Side-chain replacements in a minibinder against a DUF2513 protein

The target was a DUF2513 domain-containing protein from Paracoccus aminophilus: MKLDMELVRDILLWIEENQVTPRAEIDDIPIAGKTDVEIGYHVALLCQAGFLDASLEEVTGTDGEDYLIYTVRTIWMTGHDLLDNLRSKSALDEAVALAASAGKGGLISVYKALQDSAVAAMIAYAAARIRGT

The starting design was a helical minibinder of 71 residues: MLTQEQLDELEREIVAKFVASGLPRTYPAINAFLAREFRRLLREYGPENRRNIKRLIKVVRLFLRPHYANQ

Backbone model:
Amino acid sequence: MKLDMELVRDILLWIEENQVTPRAEIDDIPIAGKTDVEIGYHVALLCQAGFLDASLEEVTGTDGEDYLIYTVRTIWMTGHDLLDNLRSKSALDEAVALAASAGKGGLISVYKALQDSAVAAMIAYAAARIRGT
Amino acid sequence: MLTQEQLDELEREIVAKFVASGLPRTYPAINAFLAREFRRLLREYGPENRRNIKRLIKVVRLFLRPHYANQ
């Protein structure tokens, strides 16, 4: 299953909006247009990359199908930083392009590239200001 | 403490109960039904089974909900 950066953003947004108490656990993240399989896969990626604090469990139902169940406790500080980077349309478009690159598989790699782009933009702006523009 | 065999039987029973209920297979209807089933099971089997009952309800939810992109 491919890394979907729009879904990553939408999952983080949903958790931020719906975790109204610090003790609320989230075990169902309904995103329009996405299957529960897709959503569960991306929750797992976010956990593996250190963006979410969640319990993950694979269970086989009596139908013989395997299901991924999750319980999200919180978004880590790095997860909030990732979400903040993805709020910008230009940064989201960059993230989508990075995820689509051949051989690029890691959510962490996308996150680091987004941070590097943000730093480069800040340095370029500061340099322009120093020249007296 | 509920065994895996008991949990498997409850899974089949809850799925069958939903199908027999005539409720629509929409997310709100399924979620409301499973919230009632969670409370019923917690009353019937006690709080020591809360974790296992919660796991059961999560599996049944995934079984019952239509795959949005596949529907």

All structures and effects on binding described here came from computation, not from experiment.

In the starting model, the binder's third helix lay across the target's strands. Binder V59, L62 and F63 gathered around target Y67, while binder R55 and K58 leaned on target I69. Arginines bordered this patch, with binder R55 forming a salt bridge to target E57, binder R61 to target D27, and binder R65 to target D28 and D36. From the binder's first helix, D8, E11 and R12 met T62 in a target loop, and Y27 of the binder's second helix rested on target P30. Each trial was made from, and compared with, the best design so far, called the reference.

Trial 1. R65V gave a predicted loss of affinity. The arginine had reached from the third helix to target D28, in a loop, and D36, in a helix. Valine is too short and lacks the charge to pair with those carboxylates, which probably explains why the variant could not be placed reliably on the target.

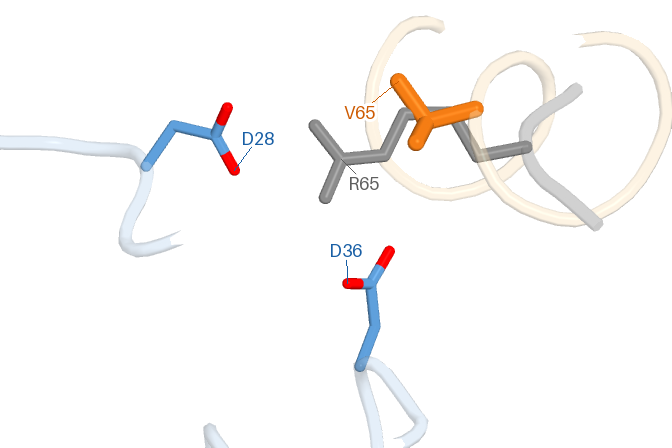
R65V beside target D28 and D36, with the old side chain in gray, the new one in orange and target residues in blue. Only one of the repeated predictions is pictured each time, with dashes for its possible hydrogen bonds; the text counts only contacts that most of the models share.

Trial 2. L62F+R65K was predicted to be deleterious. Binder L62 had fitted against target D36 and Y67, next to the salt bridges of binder R65, and the variant had no dependable docked structure. Phenylalanine is bulkier than leucine, and lysine keeps arginine's charge without its broad hydrogen-bonding head, so either replacement could have been responsible.

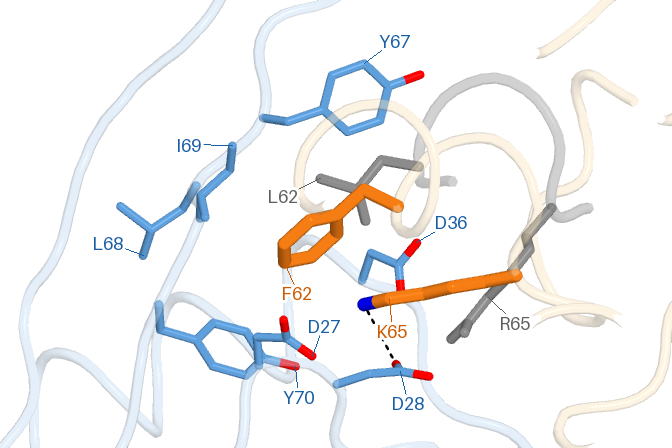
L62F+R65K with surrounding target residues, including D28, D36 and Y67.

Trial 3. The predicted effect of R61L was negative. This third-helix arginine had engaged both the carboxylate and the backbone of target D27 while lying against target D28. Leucine's side chain can form neither a salt bridge nor a hydrogen bond and seemed a poor partner for this acidic loop, although its actual placement was uncertain.

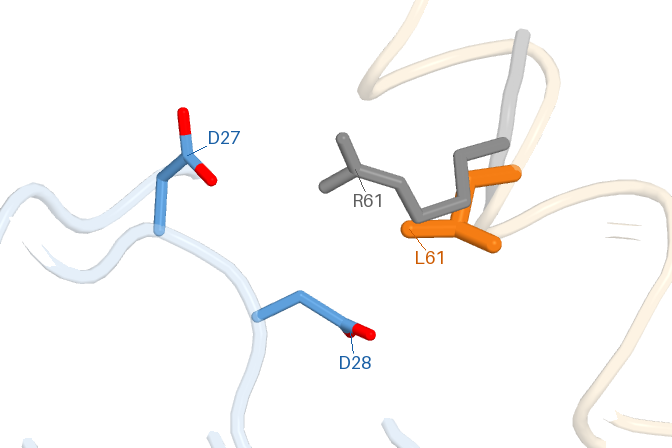
R61L next to target D27 and D28.

Trial 4. E11N was expected to reduce affinity. On the first helix, E11 had nestled against target G61 and T62 and hydrogen-bonded to the threonine's backbone and side chain, despite the like charge of nearby target D63. Asparagine removed the binder's charge there, yet no convincing binding mode emerged. The hydrogen bonds may have needed glutamate's reach or its carboxylate.

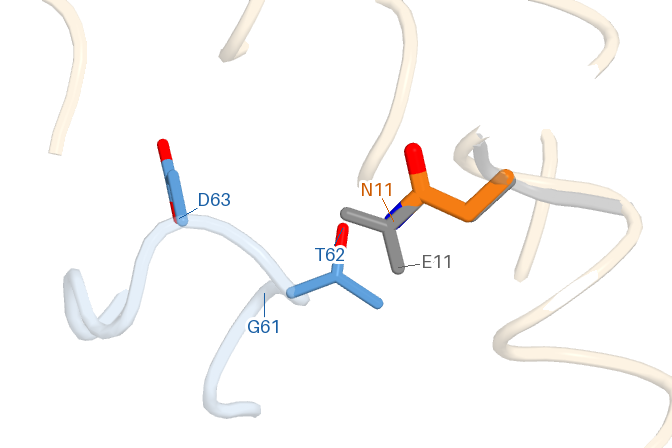
E11N overlaid on the reference pose, with target G61, T62 and D63.

Trial 5. R12H brought a predicted loss. Arginine, also on the first helix, had rested against target T62 without forming a salt bridge to the target. With histidine the binder's position became uncertain, perhaps because a short, rigid ring could not follow the loop as a flexible chain could.

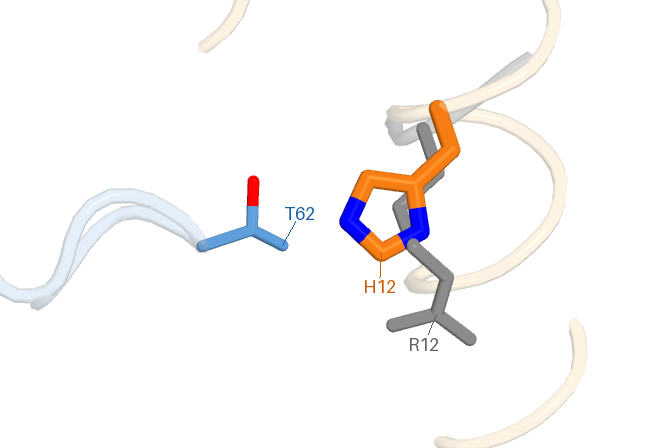
R12H alongside target T62.

Trial 6. Y68M was predicted to be neutral. Near the end of the third helix, the tyrosine had only grazed target K34 and T35, and methionine found no lasting partner, so the position appeared peripheral. A hydrogen bond arose elsewhere, between binder Y27 and target D36, without a net benefit. The replacement was not kept.

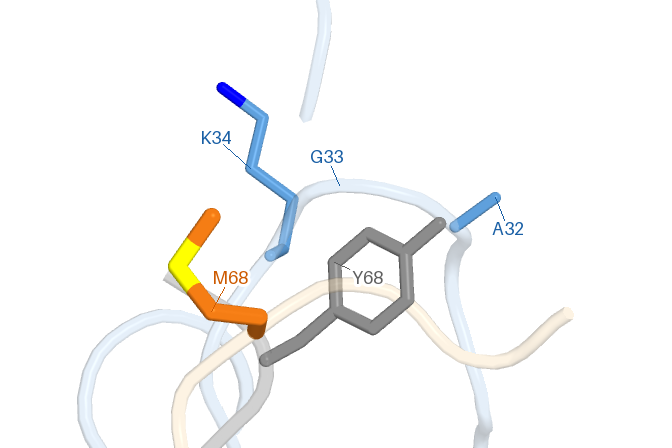
Y68M with target A32, G33 and K34.

Trial 7. V59K had a negative predicted effect. The binder's valine, in the middle of the third helix, had lain against the target's own V59 and Y67. The variant's contacts could not be established, but placing a long, charged side chain on this nonpolar strand surface would probably cost it water without supplying a compensating partner.

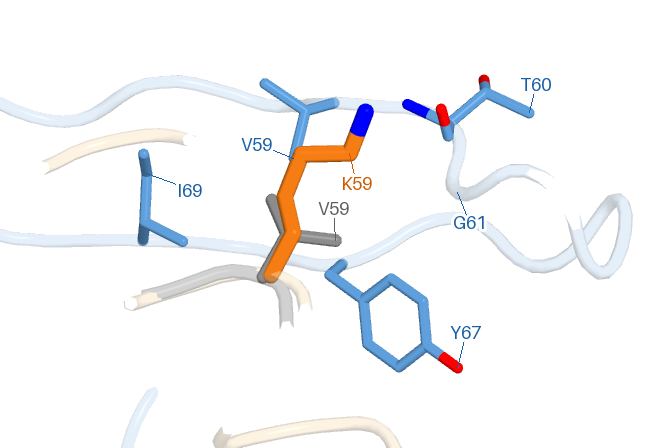
Binder V59K overlaid on the reference pose, near target V59, Y67 and I69.

Trial 8. For E11Y+L62I, the prediction was a loss of affinity. Tyrosine displaced the carboxylate that had hydrogen-bonded to target T62, while isoleucine moved the branch point of the side chain that had fitted against target D36 and Y67. The resulting complex was too uncertain to interpret. Harm at binder position 11 would agree with E11N, but the effects were not separated.

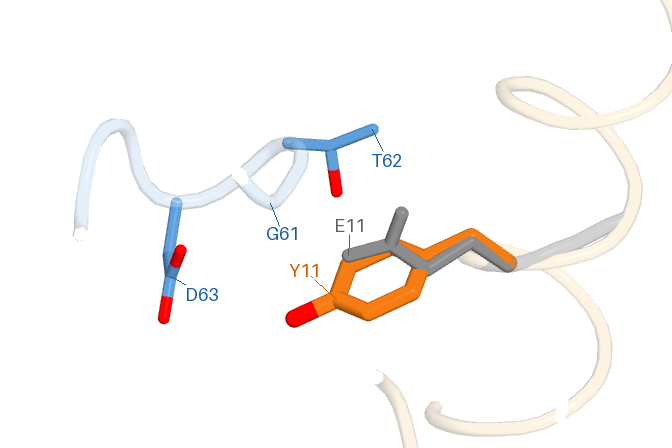
E11Y superimposed on the reference pose, with target G61, T62 and D63.

Trial 9. D8N+R55Y was expected to reduce affinity. Binder D8 had touched target T62, and binder R55 had paired with target E57 while leaning on target I69. Loss of that salt bridge was a plausible cause, but with no trustworthy model of the variant, and neither replacement tried alone, neutralizing the aspartate could not be ruled out.

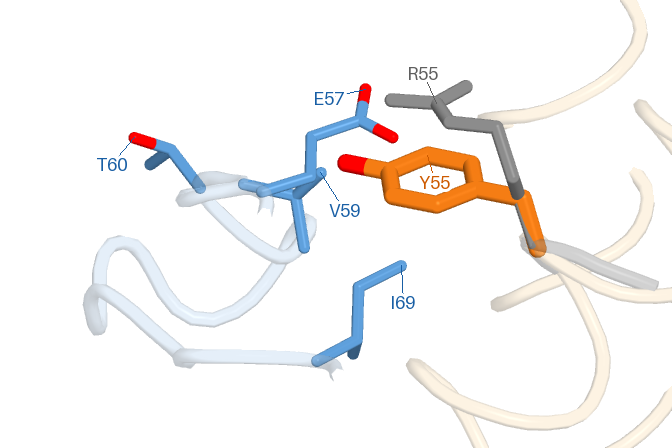
R55Y overlaid on the reference pose, near target E57, V59 and I69.

Trial 10. K54R was predicted to be deleterious. This third-helix lysine had merely brushed target D27, and arginine preserved its charge, yet the binder no longer settled into a clear position. So faint a contact did not explain the result.

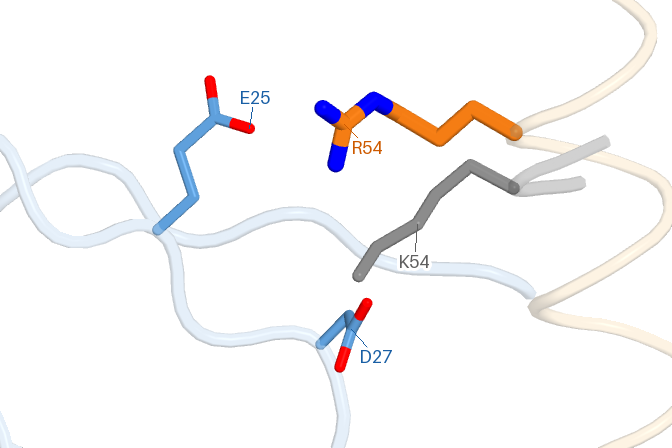
K54R with target E25 and D27.

Trial 11. F63H produced a large predicted gain. On the third helix, phenylalanine had lain against target D63 and Y67, whereas histidine kept only the contact with the aspartate. The contacts alone therefore did not account for the gain. One possibility is that a smaller, polar ring made a better neighbor for a carboxylate than a hydrocarbon ring did, although no hydrogen bond was seen. The F63H design became the reference.

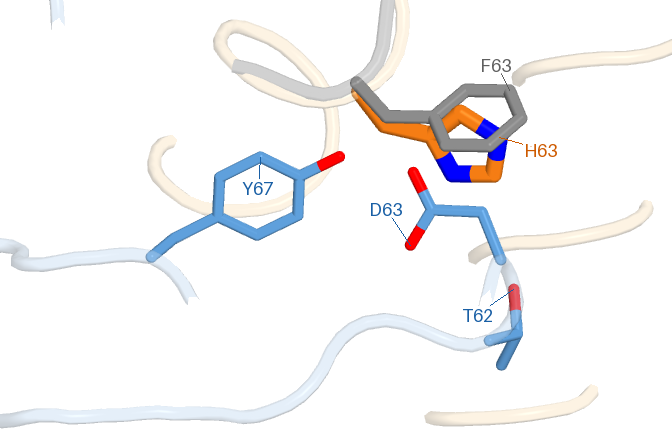
Binder F63H among target T62, D63 and Y67.

Trial 12. The predicted effect of R12Y+R55Q was strongly negative. In the reference, binder R12 had met target T62 and binder R55 had formed a salt bridge with target E57. The variant could not be docked with any certainty. Removing positive charge from both helices probably suited this acidic surface poorly, though each replacement's share was unknown.

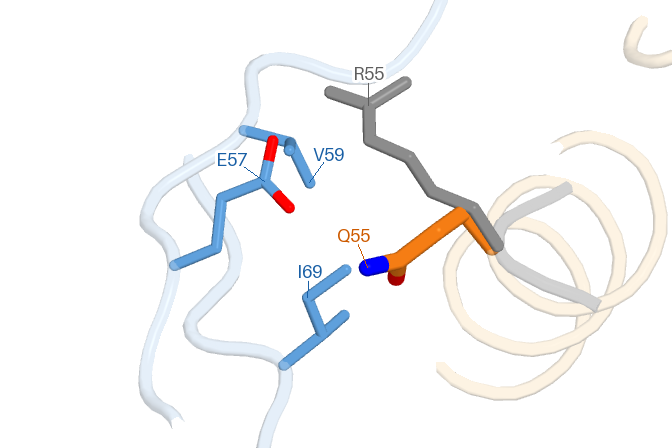
R55Q superimposed on the reference pose, with target E57, V59 and I69.

Trial 13. R12L led to a large predicted loss. The arginine's contact with target T62 gave way to an ill-defined complex, showing that a change at this position alone could be very costly. Leucine offers nonpolar surface, so the result suggested that arginine's length or polar tip mattered as well.

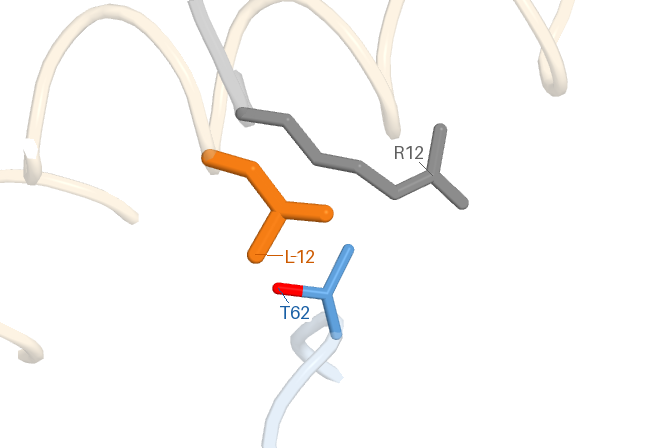
R12L beside target T62.

Trial 14. N70A was expected to reduce affinity. In the binder's terminal loop, asparagine had skimmed the target from P30 to K34, and alanine made no persistent contact. Those light touches may have helped, or asparagine may have shaped the end of the helix, but the contacts gave little to go on.

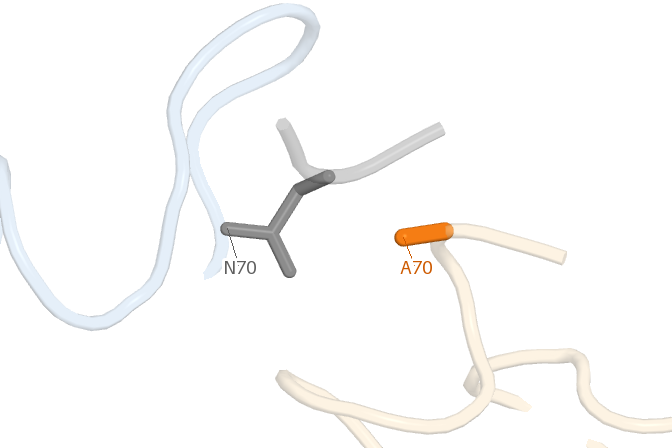
N70A, with the reference binder overlaid on the new pose and no target residue near enough to draw.

Trial 15. R65Y was predicted to be strongly deleterious. The salt bridges to target D28 and D36 disappeared, leaving tyrosine in glancing contact with the latter. Binder Y27 gained packing and a hydrogen bond with target D28, and binder R55 came against target I69, but these evidently did not compensate. Together with R65V, this pointed to a need for a long, positive side chain between the aspartates.

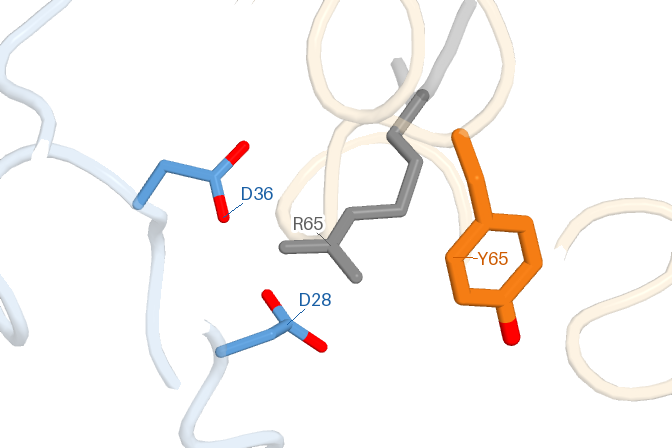
R65Y near target D28 and D36.

Trial 16. K54H resulted in a predicted loss. Lysine had no stable target partner in this reference, whereas histidine formed a hydrogen bond to target D27, so the added contact did not explain the outcome. Lysine's charge may have helped at a distance, but since K54R also fared worse, charge alone was not a sufficient account.

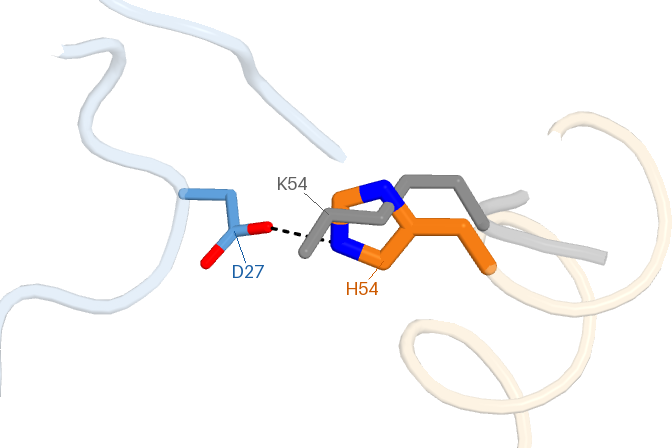
K54H beside target D27.

Trial 17. E11M+R12M was expected to reduce affinity sharply. Both first-helix residues had pressed against target T62, with the glutamate supplying hydrogen bonds that methionine is ill equipped to replace. No reliable arrangement was found for the variant. The result agreed with earlier losses at each position, without showing which mattered more.

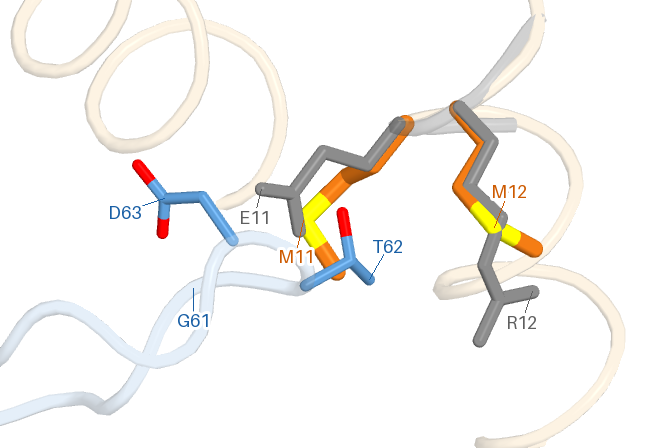
E11M+R12M overlaid on the reference pose, with target G61, T62 and D63.

Trial 18. R12E had a negative predicted effect. Glutamate still lay against target T62 as arginine had, so the cost may have come from reversing the charge near an acidic target. The loss was milder than that of R12L, hinting that a long, polar side chain was useful here apart from its charge.

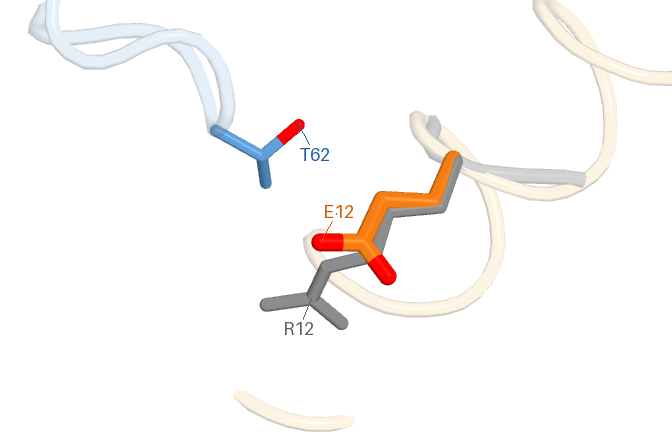
R12E next to target T62.

Trial 19. K58Q+P66H was expected to enhance affinity greatly. Glutamine kept lysine's contacts with target D27 and I69 but exchanged a hydrogen bond to target T71 for one to the backbone of target Y70. Farther along the third helix, proline had made no consistent contact, whereas histidine settled against target E65 and Y67. Elsewhere, binder R55 met target I69, binder H63 met target Y67, and binder H67 hydrogen-bonded to target D63. Binder Y27 left target P30, and binder R55 kept its salt bridge to target E57 while losing the packing there. Removing proline may have let the helix sit better along the strands, but neither replacement was tested alone. Both were kept.

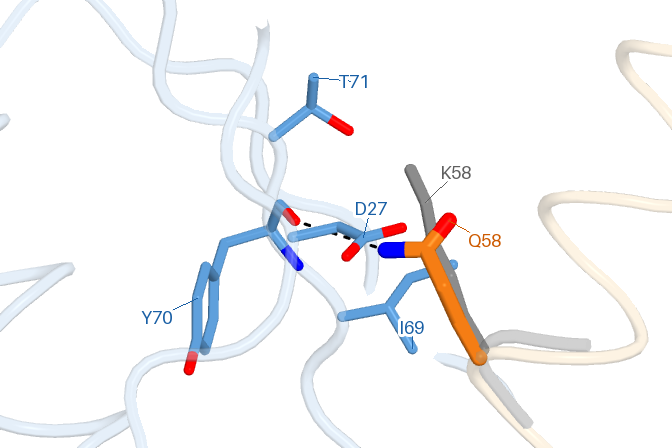
K58Q among target D27, I69, Y70 and T71.

The best design overall carried K58Q+F63H+P66H, with a confidently modelled interface and a large predicted gain over the start: MLTQEQLDELEREIVAKFVASGLPRTYPAINAFLAREFRRLLREYGPENRRNIKRLIQVVRLHLRHHYANQ

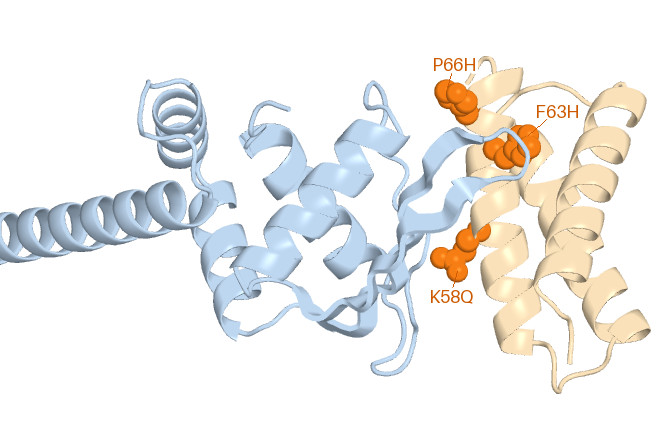
The final complex, with the target in pale blue, the binder in pale orange and the replaced side chains as orange spheres.

Against this target, the predictions favored a helix laid along the strands, with compact nonpolar side chains at its center. In the final model, binder V59 met target V59 and binder L62 met target D36 and Y67. Polar residues were favored beside that center, most clearly binder H63 against target D63 and Y67. Binder Q58, reaching the backbone of target Y70, and binder H66, covering target E65 and Y67, were supported only as a pair.

Around the acidic rim, the predictions favored keeping long, positive side chains: binder R65 between target D28 and D36, binder R61 against target D28, and binder K54, which ended in a salt bridge with target E25. Binder R55 opposite target E57 fitted this pattern, though it was never replaced alone. At target T62, they favored the hydrogen bonds of binder E11 with binder R12 alongside. They disfavored a charge at binder position 59, nonpolar or aromatic substitutes for these charged residues, and even mild-looking changes at the edge such as K54R and N70A.